Tuning an antibody against an ArsR family regulator

The starting design is an antibody Fv whose heavy chain (HC) and light chain (LC) straddle a helix and the adjoining loop of an ArsR family transcriptional regulator from Actinomycetes. Nothing here has been made or assayed, so all structures and binding effects are predictions.

Target: MSADAVFAALGDPTRRHIVETLAAAPATATVLSKDLPMSRQAVAKHLAMLSAAELVSAERRGRETLYTLRLEPLREVTRWVETVGDEWADRLSRLERAIRD

Starting design: VH: DVQLQESGPSLVKPSQTLSLTCSVTGDPLTFLAWSWIRKFPGNRLEYMGYVFLSGITNYNPSLKSRISITRDTSKNQYYLDLNSVTTEDTATYYCANGYLEYWGQGTLVTVSA VL: DIVLTQSPATLSVTPGNSVSLSCRASQSIDFFLHWYQQKSHESPRLLIKFADTLASGIPSRFSGSGSGTDFTLSINSVETEDFGMYFCQQTYSSPSTFGGGTKLEIK

Folding the sequences together gives this model.
């Protein structure tokens, strides 16, 4: 997974909110849409974008899909940040801490 | 190898603030959210709320004006403050991860004059 | 709030026999129902997540079924270590709520 895909997926405030919600519990698009000002289909589109970045995994449960947050792509972003260069280290380390915090 | 431990006073007077700490050991990326749950005498469980790693919270509406859940990620500690307690807040308090897979041992807090 | 009603309140069983515990929701919660065990002087332990998925490290004699409003926890061939309280929990709608519990005791 490239850092570019993760940055693109997390560039949207709604997708960041979905990630934070999934950190507390796996959920379906139906359950997520109960707390968001958007349709289930719009939530499903955001989940598809998160899935494409491998930030969520999907499990079919009947007619619904259960989404669970995955941490591995965030660890790859951290690795990328540490590799880029020493003059960027403090600012990129702040990004790393912000993603974890 | 992930462990949670509640700490704080076991006796609190009515109208005071109940303050508890949850100390977590283990992989810092293992949990992104931390929950507080309490069990009343008579075995009734109540989900109190959670805090996400970013500091964003979600509280049970029945407690919303009295509850504060915060964290200090540098210490791996998570905090519960419950204001204006009454004897009805006497319970065993548990911290847990967001998925409620890992629970602390629980701490009994008695609210009594 | 979604109310979870557990029945029976107390269930007496001889070790080796099988039992089923009921949890009924006041409205549909799809499959967002979880089961916990709490023995005396211990913290709750997650047994079943999402109605039917066995949690890590839980013996296969435990199983869950149901969807919508009616859910069952089954324990095949109850062992002496299984006695204690059993709680269901829903995570379909905020706030998350728990059932009142079923006490499983030796007959």
């Amino acid at each position: 997974m490239s850092a570019d895909a993760v940055f693109a997926a997390l560039g949207d405030p709604t997708r960041r909110h979905i990630v934070e919600t999934l950190a507390a519990a796996p959920a379906t698009a139906t359950v997520l849409s109960k707390d968001l000002p958007m349709s289930r289909q719009a939530v499903a589109k955001h989940l598809a974008m998160l899935s494409a970045a491998e930030l969520v995994s999907a499990e079919r449960r009947g007619r619904e899909t259960l989404y669970t947050l995955r941490l591995e792509p965030l660890r790859e972003v951290t690795r990328w940040v540490e590799t880029v260069g020493d003059e960027w280290a403090d600012r990129l380390s702040r990004l790393e801490r912000a993603i974890r915090d | 190898d992930v462990q949670l431990q509640e700490s704080g006073p076991s006796l609190v007077k009515p109208s005071q603030t109940l303050s508890l700490t949850c100390s977590v050991t283990g992989d810092p990326l293992t949990f992104l959210a931390w929950s507080w749950i309490r069990k009343f005498p008579g075995n009734r469980l109540e989900y109190m709320g959670y805090v996400f790693l970013s500091g964003i919270t979600n509280y049970n509406p029945s407690l919303k004006s009295r509850i504060s859940i915060t964290r200090d990620t540098s210490k791996n500690q998570y905090y519960l403050d419950l204001n204006s307690v009454t004897t009805e807040d006497t319970a065993t308090y548990y911290c847990a991860n967001g998925y409620l897979e890992y629970w602390g041992q629980g701490t009994l807090v008695t609210v009594s004059a | 709030d979604i109310v979870l009603t557990q029945s029976p309140a107390t269930l007496s069983v001889t070790p080796g026999n099988s039992v089923s515990l009921s949890c009924r929701a006041s409205q549909s919660i799809d499959f967002f129902l979880h089961w916990y065990q709490q023995k005396s002087h211990e913290s709750p332990r997650l047994l079943i997540k999402f109605a039917d998925t066995l949690a890590s490290g839980i013996p296969s004699r435990f199983s869950g079924s149901g969807s919508g409003t009616d859910f069952t926890l089954s324990i095949n061939s109850v062992e002496t270590e299984d006695f204690g309280m059993y709680f269901c929990q829903q995570t379909y709608s905020s706030p998350s709520t728990f059932g009142g519990g079923t006490k499983l005791e030796i007959k």

Numbering runs sequentially along each chain, and residues without an HC or LC label belong to the target. HC Leu32, Ala33, Tyr50 and Phe52 gather around the helix bearing Glu20, Ala23 and Ala24, while HC Tyr99 reaches along the loop to Pro26. LC Phe31, Phe32, Phe50 and Tyr92 cover the surface from Pro26 to Lys34 and the neighboring strand residues. Salt bridges join HC Asp27 to Arg75 and LC Asp52 to Arg61. Each step is compared with the baseline, the best design so far, beginning with this one.

The first step, LC Phe50Leu, is predicted to be tolerated, with no real gain, so the baseline stays. Leucine keeps the packing on Pro26 and the backbone hydrogen bond to Arg61 but loses Leu66. That last contact seems dispensable on its own.

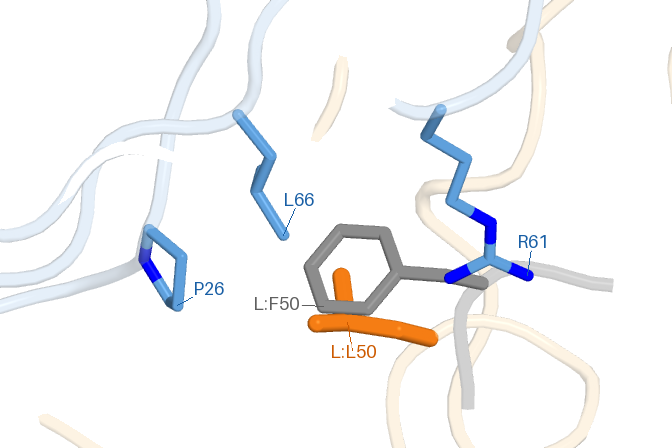
LC Phe50Leu near Pro26, Arg61 and Leu66, with the old side chain in gray, the new one in orange and target residues in blue. Each close-up shows one of several predicted models, with close polar atoms joined by dashes; the discussion ignores those that don't recur across predictions.

Next, the combination of HC Leu32Phe, HC Phe52Met, LC Phe31Val and LC Tyr92Gln is computed to be very unfavorable and is dropped. The original residues span the interface, from Glu20 and Leu71 under the HC to Val31 and Glu64 under the LC. The mutant has no reliably modelled placement, so losing three aromatic rings is only a possible cause.

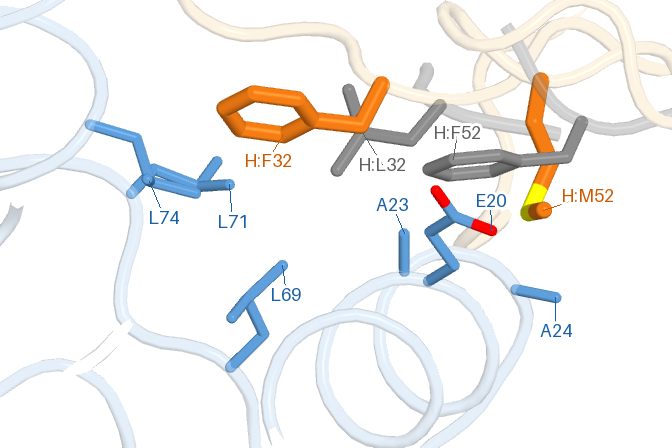
HC Leu32Phe and Phe52Met with Glu20, Ala23, Ala24, Leu69 and Leu71.

LC Phe50Trp is predicted to be severely damaging, and phenylalanine stays. Again the complex cannot be modelled with confidence. Since leucine fits here, the space by Pro26 and Leu66 may simply be too tight for a double ring.

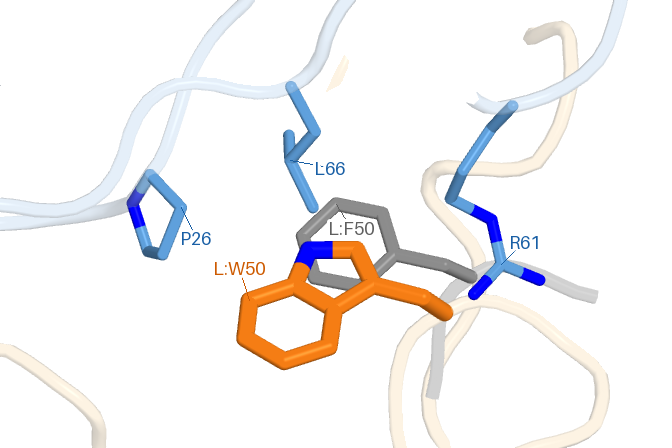
LC Phe50Trp beside Pro26, Arg61 and Leu66.

Together, HC Leu53Phe, Ile56Arg and Tyr99Arg are computed to be about neutral and are not kept. HC Arg56 forms a salt bridge with Glu20, which isoleucine only grazed, and a hydrogen bond with His17. HC Phe53 just brushes Glu20. HC Arg99 keeps Pro26 and makes a backbone hydrogen bond with Ala24, but gives up tyrosine's bond to the Leu22 backbone and its packing on Ala23 through Ala25. Gains and losses may cancel.

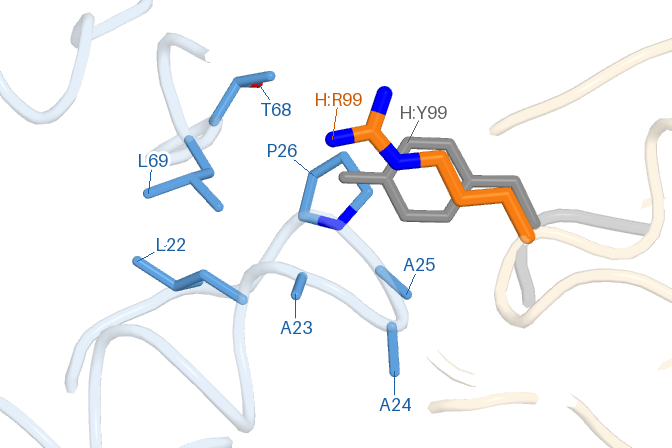
HC Tyr99Arg along the stretch from Leu22 to Pro26.

The set of HC Leu32Lys, HC Tyr50Asn, HC Tyr99Trp and LC Thr53Ala is predicted to be highly damaging and is discarded. No dependable structure emerges. Putting a charge where leucine met Ala23, Leu69 and Leu71 could be costly, but the two tyrosines on Ala24 change too, as does a marginal contact with Arg61.

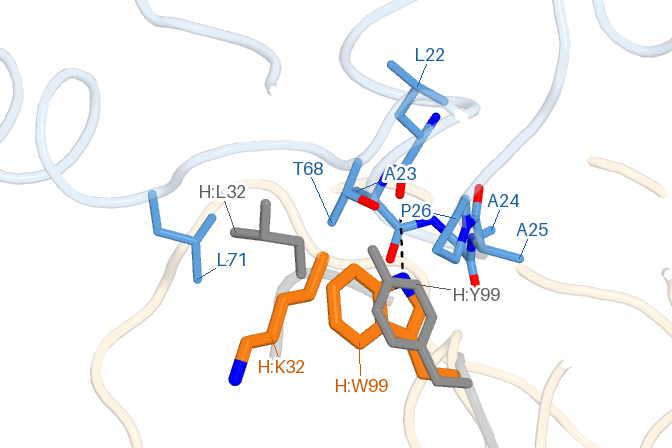
HC Tyr99Trp and Leu32Lys with Leu22 through Pro26, Thr68 and Leu71.

HC Leu53Val and Ser54Asn, joined by LC Phe50Leu and Asp52Tyr, are computed to be strongly unfavorable, leaving the baseline unchanged. How this variant sits is uncertain. LC Phe50Leu was tolerated alone and the two HC residues had little contact, so suspicion falls on LC Asp52Tyr, which removes the charge paired with Arg61.

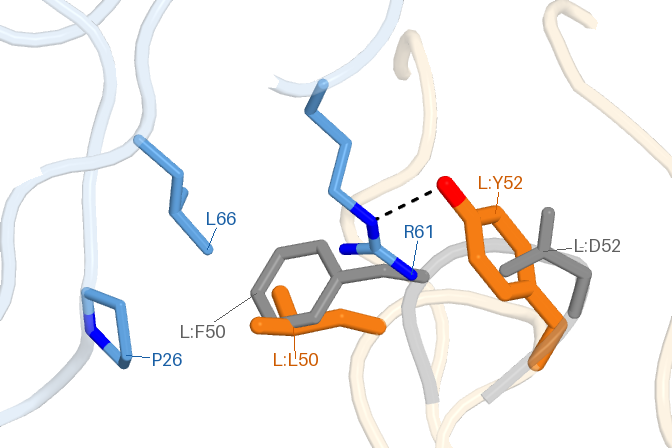
LC Phe50Leu and Asp52Tyr near Pro26, Arg61 and Leu66.

On its own, HC Ile56His is predicted to be advantageous and becomes the baseline. Isoleucine hardly reached Glu20, whereas histidine hydrogen-bonds to it. A donor in this part of CDR-H2 appears to suit the carboxylate, consistent with the salt bridge that arginine made here.

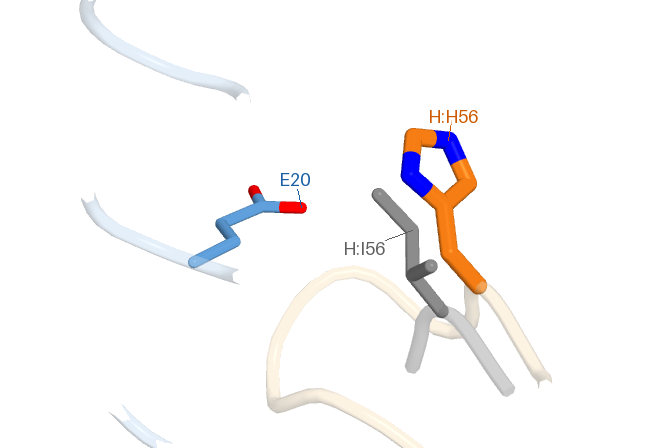
HC Ile56His next to Glu20.

Adding HC Pro28Ser, Thr30Lys and Leu53Phe is computed to be favorable, and all three carry forward. HC positions 28 and 53 have no stable contact before or after, and HC position 30 trades a faint touch on Leu71 for one on Glu82. LC Tyr92 even loses a backbone hydrogen bond to Lys34. The contacts do not explain this gain.

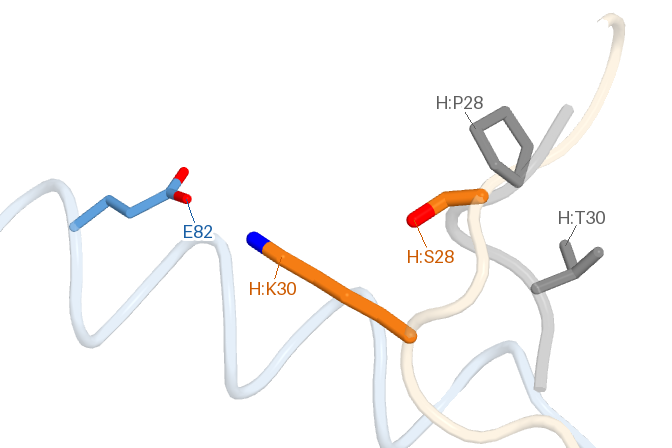
HC Thr30Lys and Pro28Ser near Glu82, with the old binder laid onto the new pose.

The next step brings HC Gly98Ser with LC Asp30Gln, Phe32Leu and Tyr92Phe. It is predicted to be advantageous, and all four enter the baseline. LC Asp30 sat close to Glu64, acid against acid, while the neutral glutamine hydrogen-bonds to Glu64, Thr28 and Thr30. LC Leu32 only skims the Thr28, Val31 and Leu66 surface that phenylalanine pressed against. LC Phe92 holds Val31 and Lys34, adds Thr30 and recovers the backbone bond to Lys34. HC Ser98 hydrogen-bonds to the Ala23 backbone, and LC Thr91 now meets Ala25. Replacing repulsion with hydrogen bonds is an appealing explanation, though this step cannot isolate it.

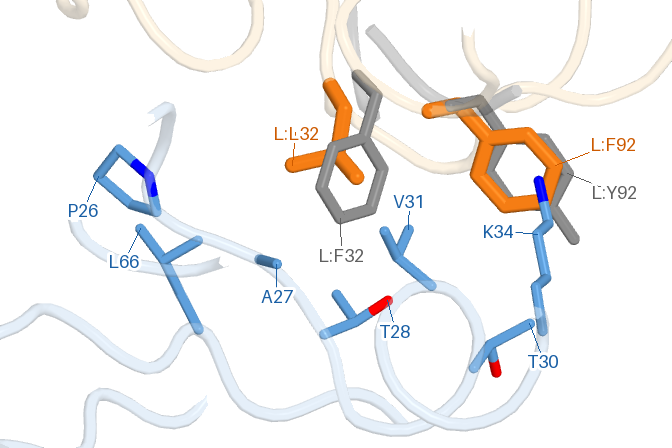
LC Phe32Leu and Tyr92Phe with Pro26, Thr28, Thr30, Val31, Lys34 and Leu66.

Combining LC Leu32Phe, Phe50Leu and Phe92Leu is computed to be very unfavorable, so none is retained. LC Phe32 rests on Ala27, Val31 and Leu66, but LC Leu50 lets go of Pro26 and Leu66, and LC Leu92 holds only Val31. LC Gln30, though unchanged, loses its bonds to Thr28 and Thr30. A substitution tolerated earlier, like LC Phe50Leu, need not keep its contacts among new neighbors.

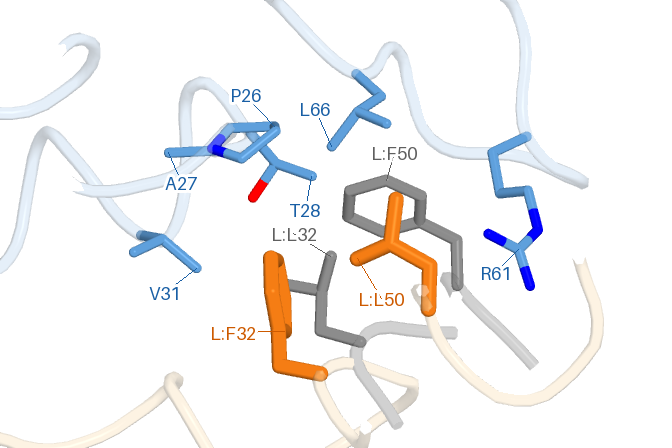
LC Leu32Phe and Phe50Leu with Pro26, Ala27, Val31, Arg61 and Leu66.

Reverting one residue, HC Ser98Gly, is predicted to make little difference, and serine stays. Glycine gives up the hydrogen bond to Ala23 and the packing on Ala24. Those contacts apparently add little, which suggests that the LC mutations supplied the gain when serine came in.

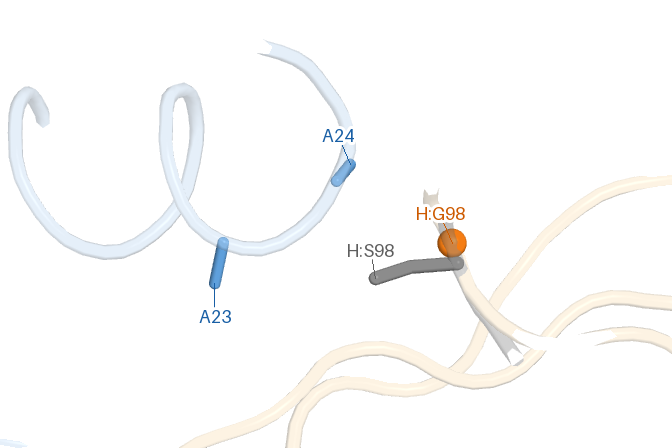
HC Ser98Gly beside Ala23 and Ala24.

HC Ala33Trp, Tyr50Trp and Ser98Gln are together predicted to be severely damaging and are set aside. The tryptophans reach only the same Ala23 and Ala24 as their predecessors. Glutamine loses serine's hydrogen bond, and HC Leu32 comes off Leu71. Because that bond seems expendable, crowding against the helix is the likelier problem.

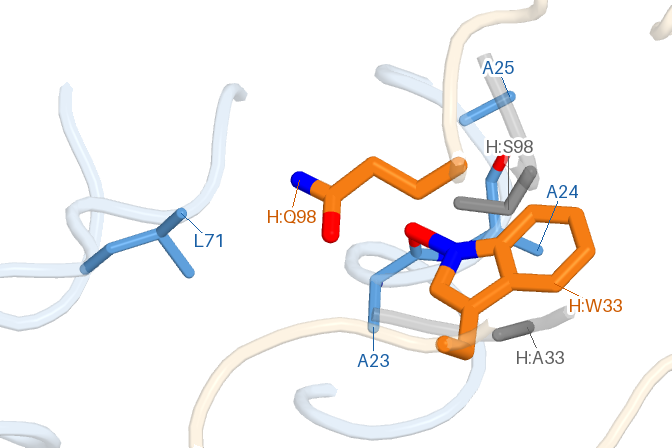
HC Ala33Trp and Ser98Gln with Ala23, Ala24, Ala25 and Leu71.

With HC Ala33Val, Phe52Tyr and Ser98Val, the result is computed to be strongly unfavorable, and the baseline holds. Both valines lie against Ala24, and HC Tyr52 shifts from Ala23 to Ala24. HC Phe53 picks up packing on Glu20 as HC His56 loses it. Even modest added bulk may disturb the close fit around these alanines.

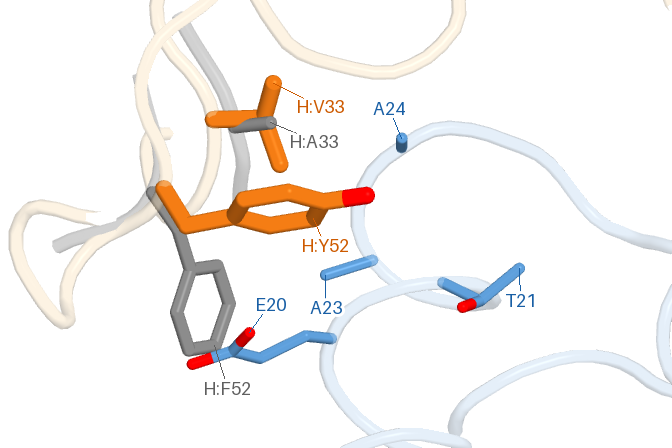
HC Phe52Tyr and Ala33Val with Glu20, Thr21, Ala23 and Ala24.

HC Ser28Thr and Phe52Pro, made with LC Phe31Thr and Leu32Phe, are predicted to be highly damaging and go no further. The binder shifts on the target. HC Thr28 still makes no lasting contact, proline loses Ala23, and LC Thr31 only brushes Arg61 where the ring covered Thr28, Arg61, Glu64 and Leu66. LC Thr53 gains a hydrogen bond to Arg61. As LC Phe32 settles on Thr28 and Leu66, LC Gln30 again loses both threonines, hinting that leucine leaves it needed room.

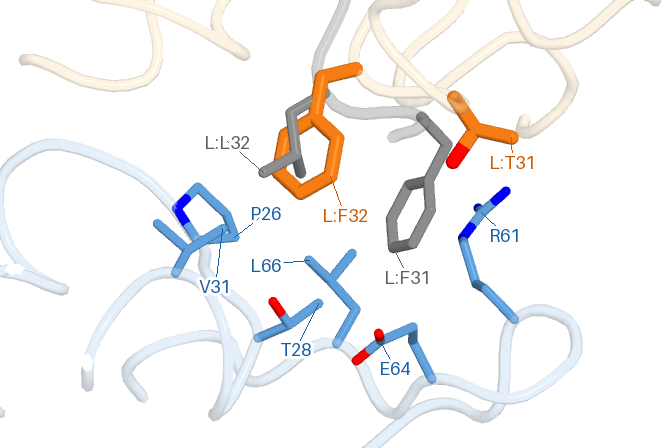
LC Leu32Phe and Phe31Thr with Thr28, Val31, Arg61, Glu64 and Leu66.

The trio of HC Ser54Arg, LC Phe50Tyr and LC Phe92His is computed to be unfavorable and is not adopted. Arginine turns a slight touch on Glu20 into a salt bridge, and tyrosine preserves phenylalanine's contacts. However, histidine keeps only Val31, HC His56 stops packing on Glu20, and LC Thr91 leaves Ala25. These losses may outweigh both the bridge and a new hydrogen bond from LC Ser93 to Lys34.

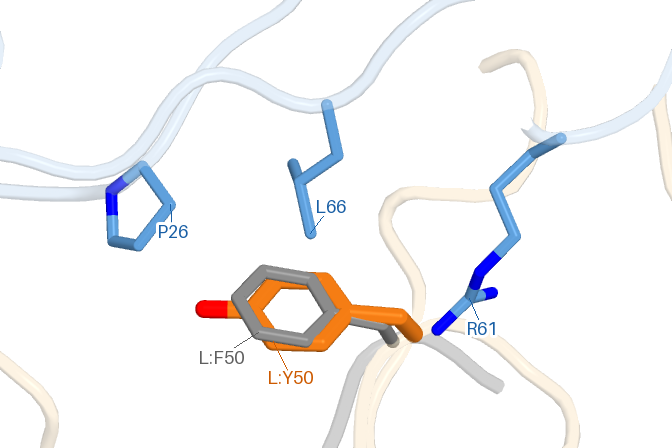
LC Phe50Tyr beside Pro26, Arg61 and Leu66.

The best design overall carries HC Pro28Ser, Thr30Lys, Leu53Phe, Ile56His and Gly98Ser, plus LC Asp30Gln, Phe32Leu and Tyr92Phe. It is predicted to be far better than the start, with a confidently modelled interface.

Final design: VH: DVQLQESGPSLVKPSQTLSLTCSVTGDSLKFLAWSWIRKFPGNRLEYMGYVFFSGHTNYNPSLKSRISITRDTSKNQYYLDLNSVTTEDTATYYCANSYLEYWGQGTLVTVSA VL: DIVLTQSPATLSVTPGNSVSLSCRASQSIQFLLHWYQQKSHESPRLLIKFADTLASGIPSRFSGSGSGTDFTLSINSVETEDFGMYFCQQTFSSPSTFGGGTKLEIK

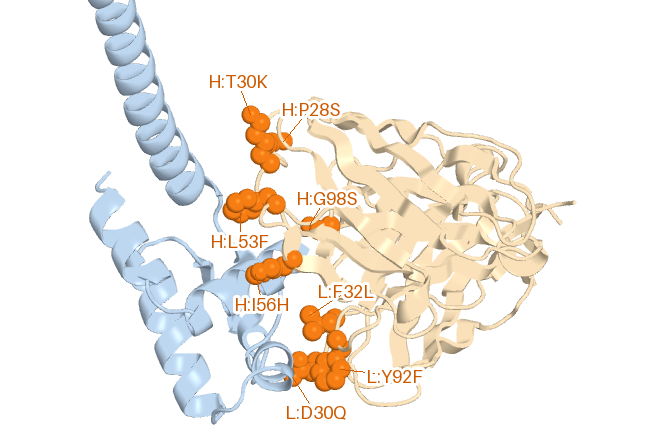
The final complex, with the target in pale blue, the binder in pale orange and side chains that differ from the start as orange spheres.

On the helix, the predictions favor a hydrogen bond donor facing Glu20 at HC position 56, the one gain traced to a single mutation. Around Ala23 and Ala24 they favor small residues at HC positions 33 and 98, framed by HC Tyr50, Phe52 and Tyr99, with HC Leu32 on Leu71.

Across the loop and strands, they favor a neutral polar side chain at LC position 30 for Thr28, Thr30 and Glu64, leucine at LC position 32, and an acid at LC position 52 for Arg61. Phenylalanines at LC positions 31, 50 and 92 supply the packing. Much of this rests on grouped mutations, but the predictions argue against tryptophan at LC position 50, extra bulk against the helix alanines, an acid beside Glu64, and stripping several interface rings at once.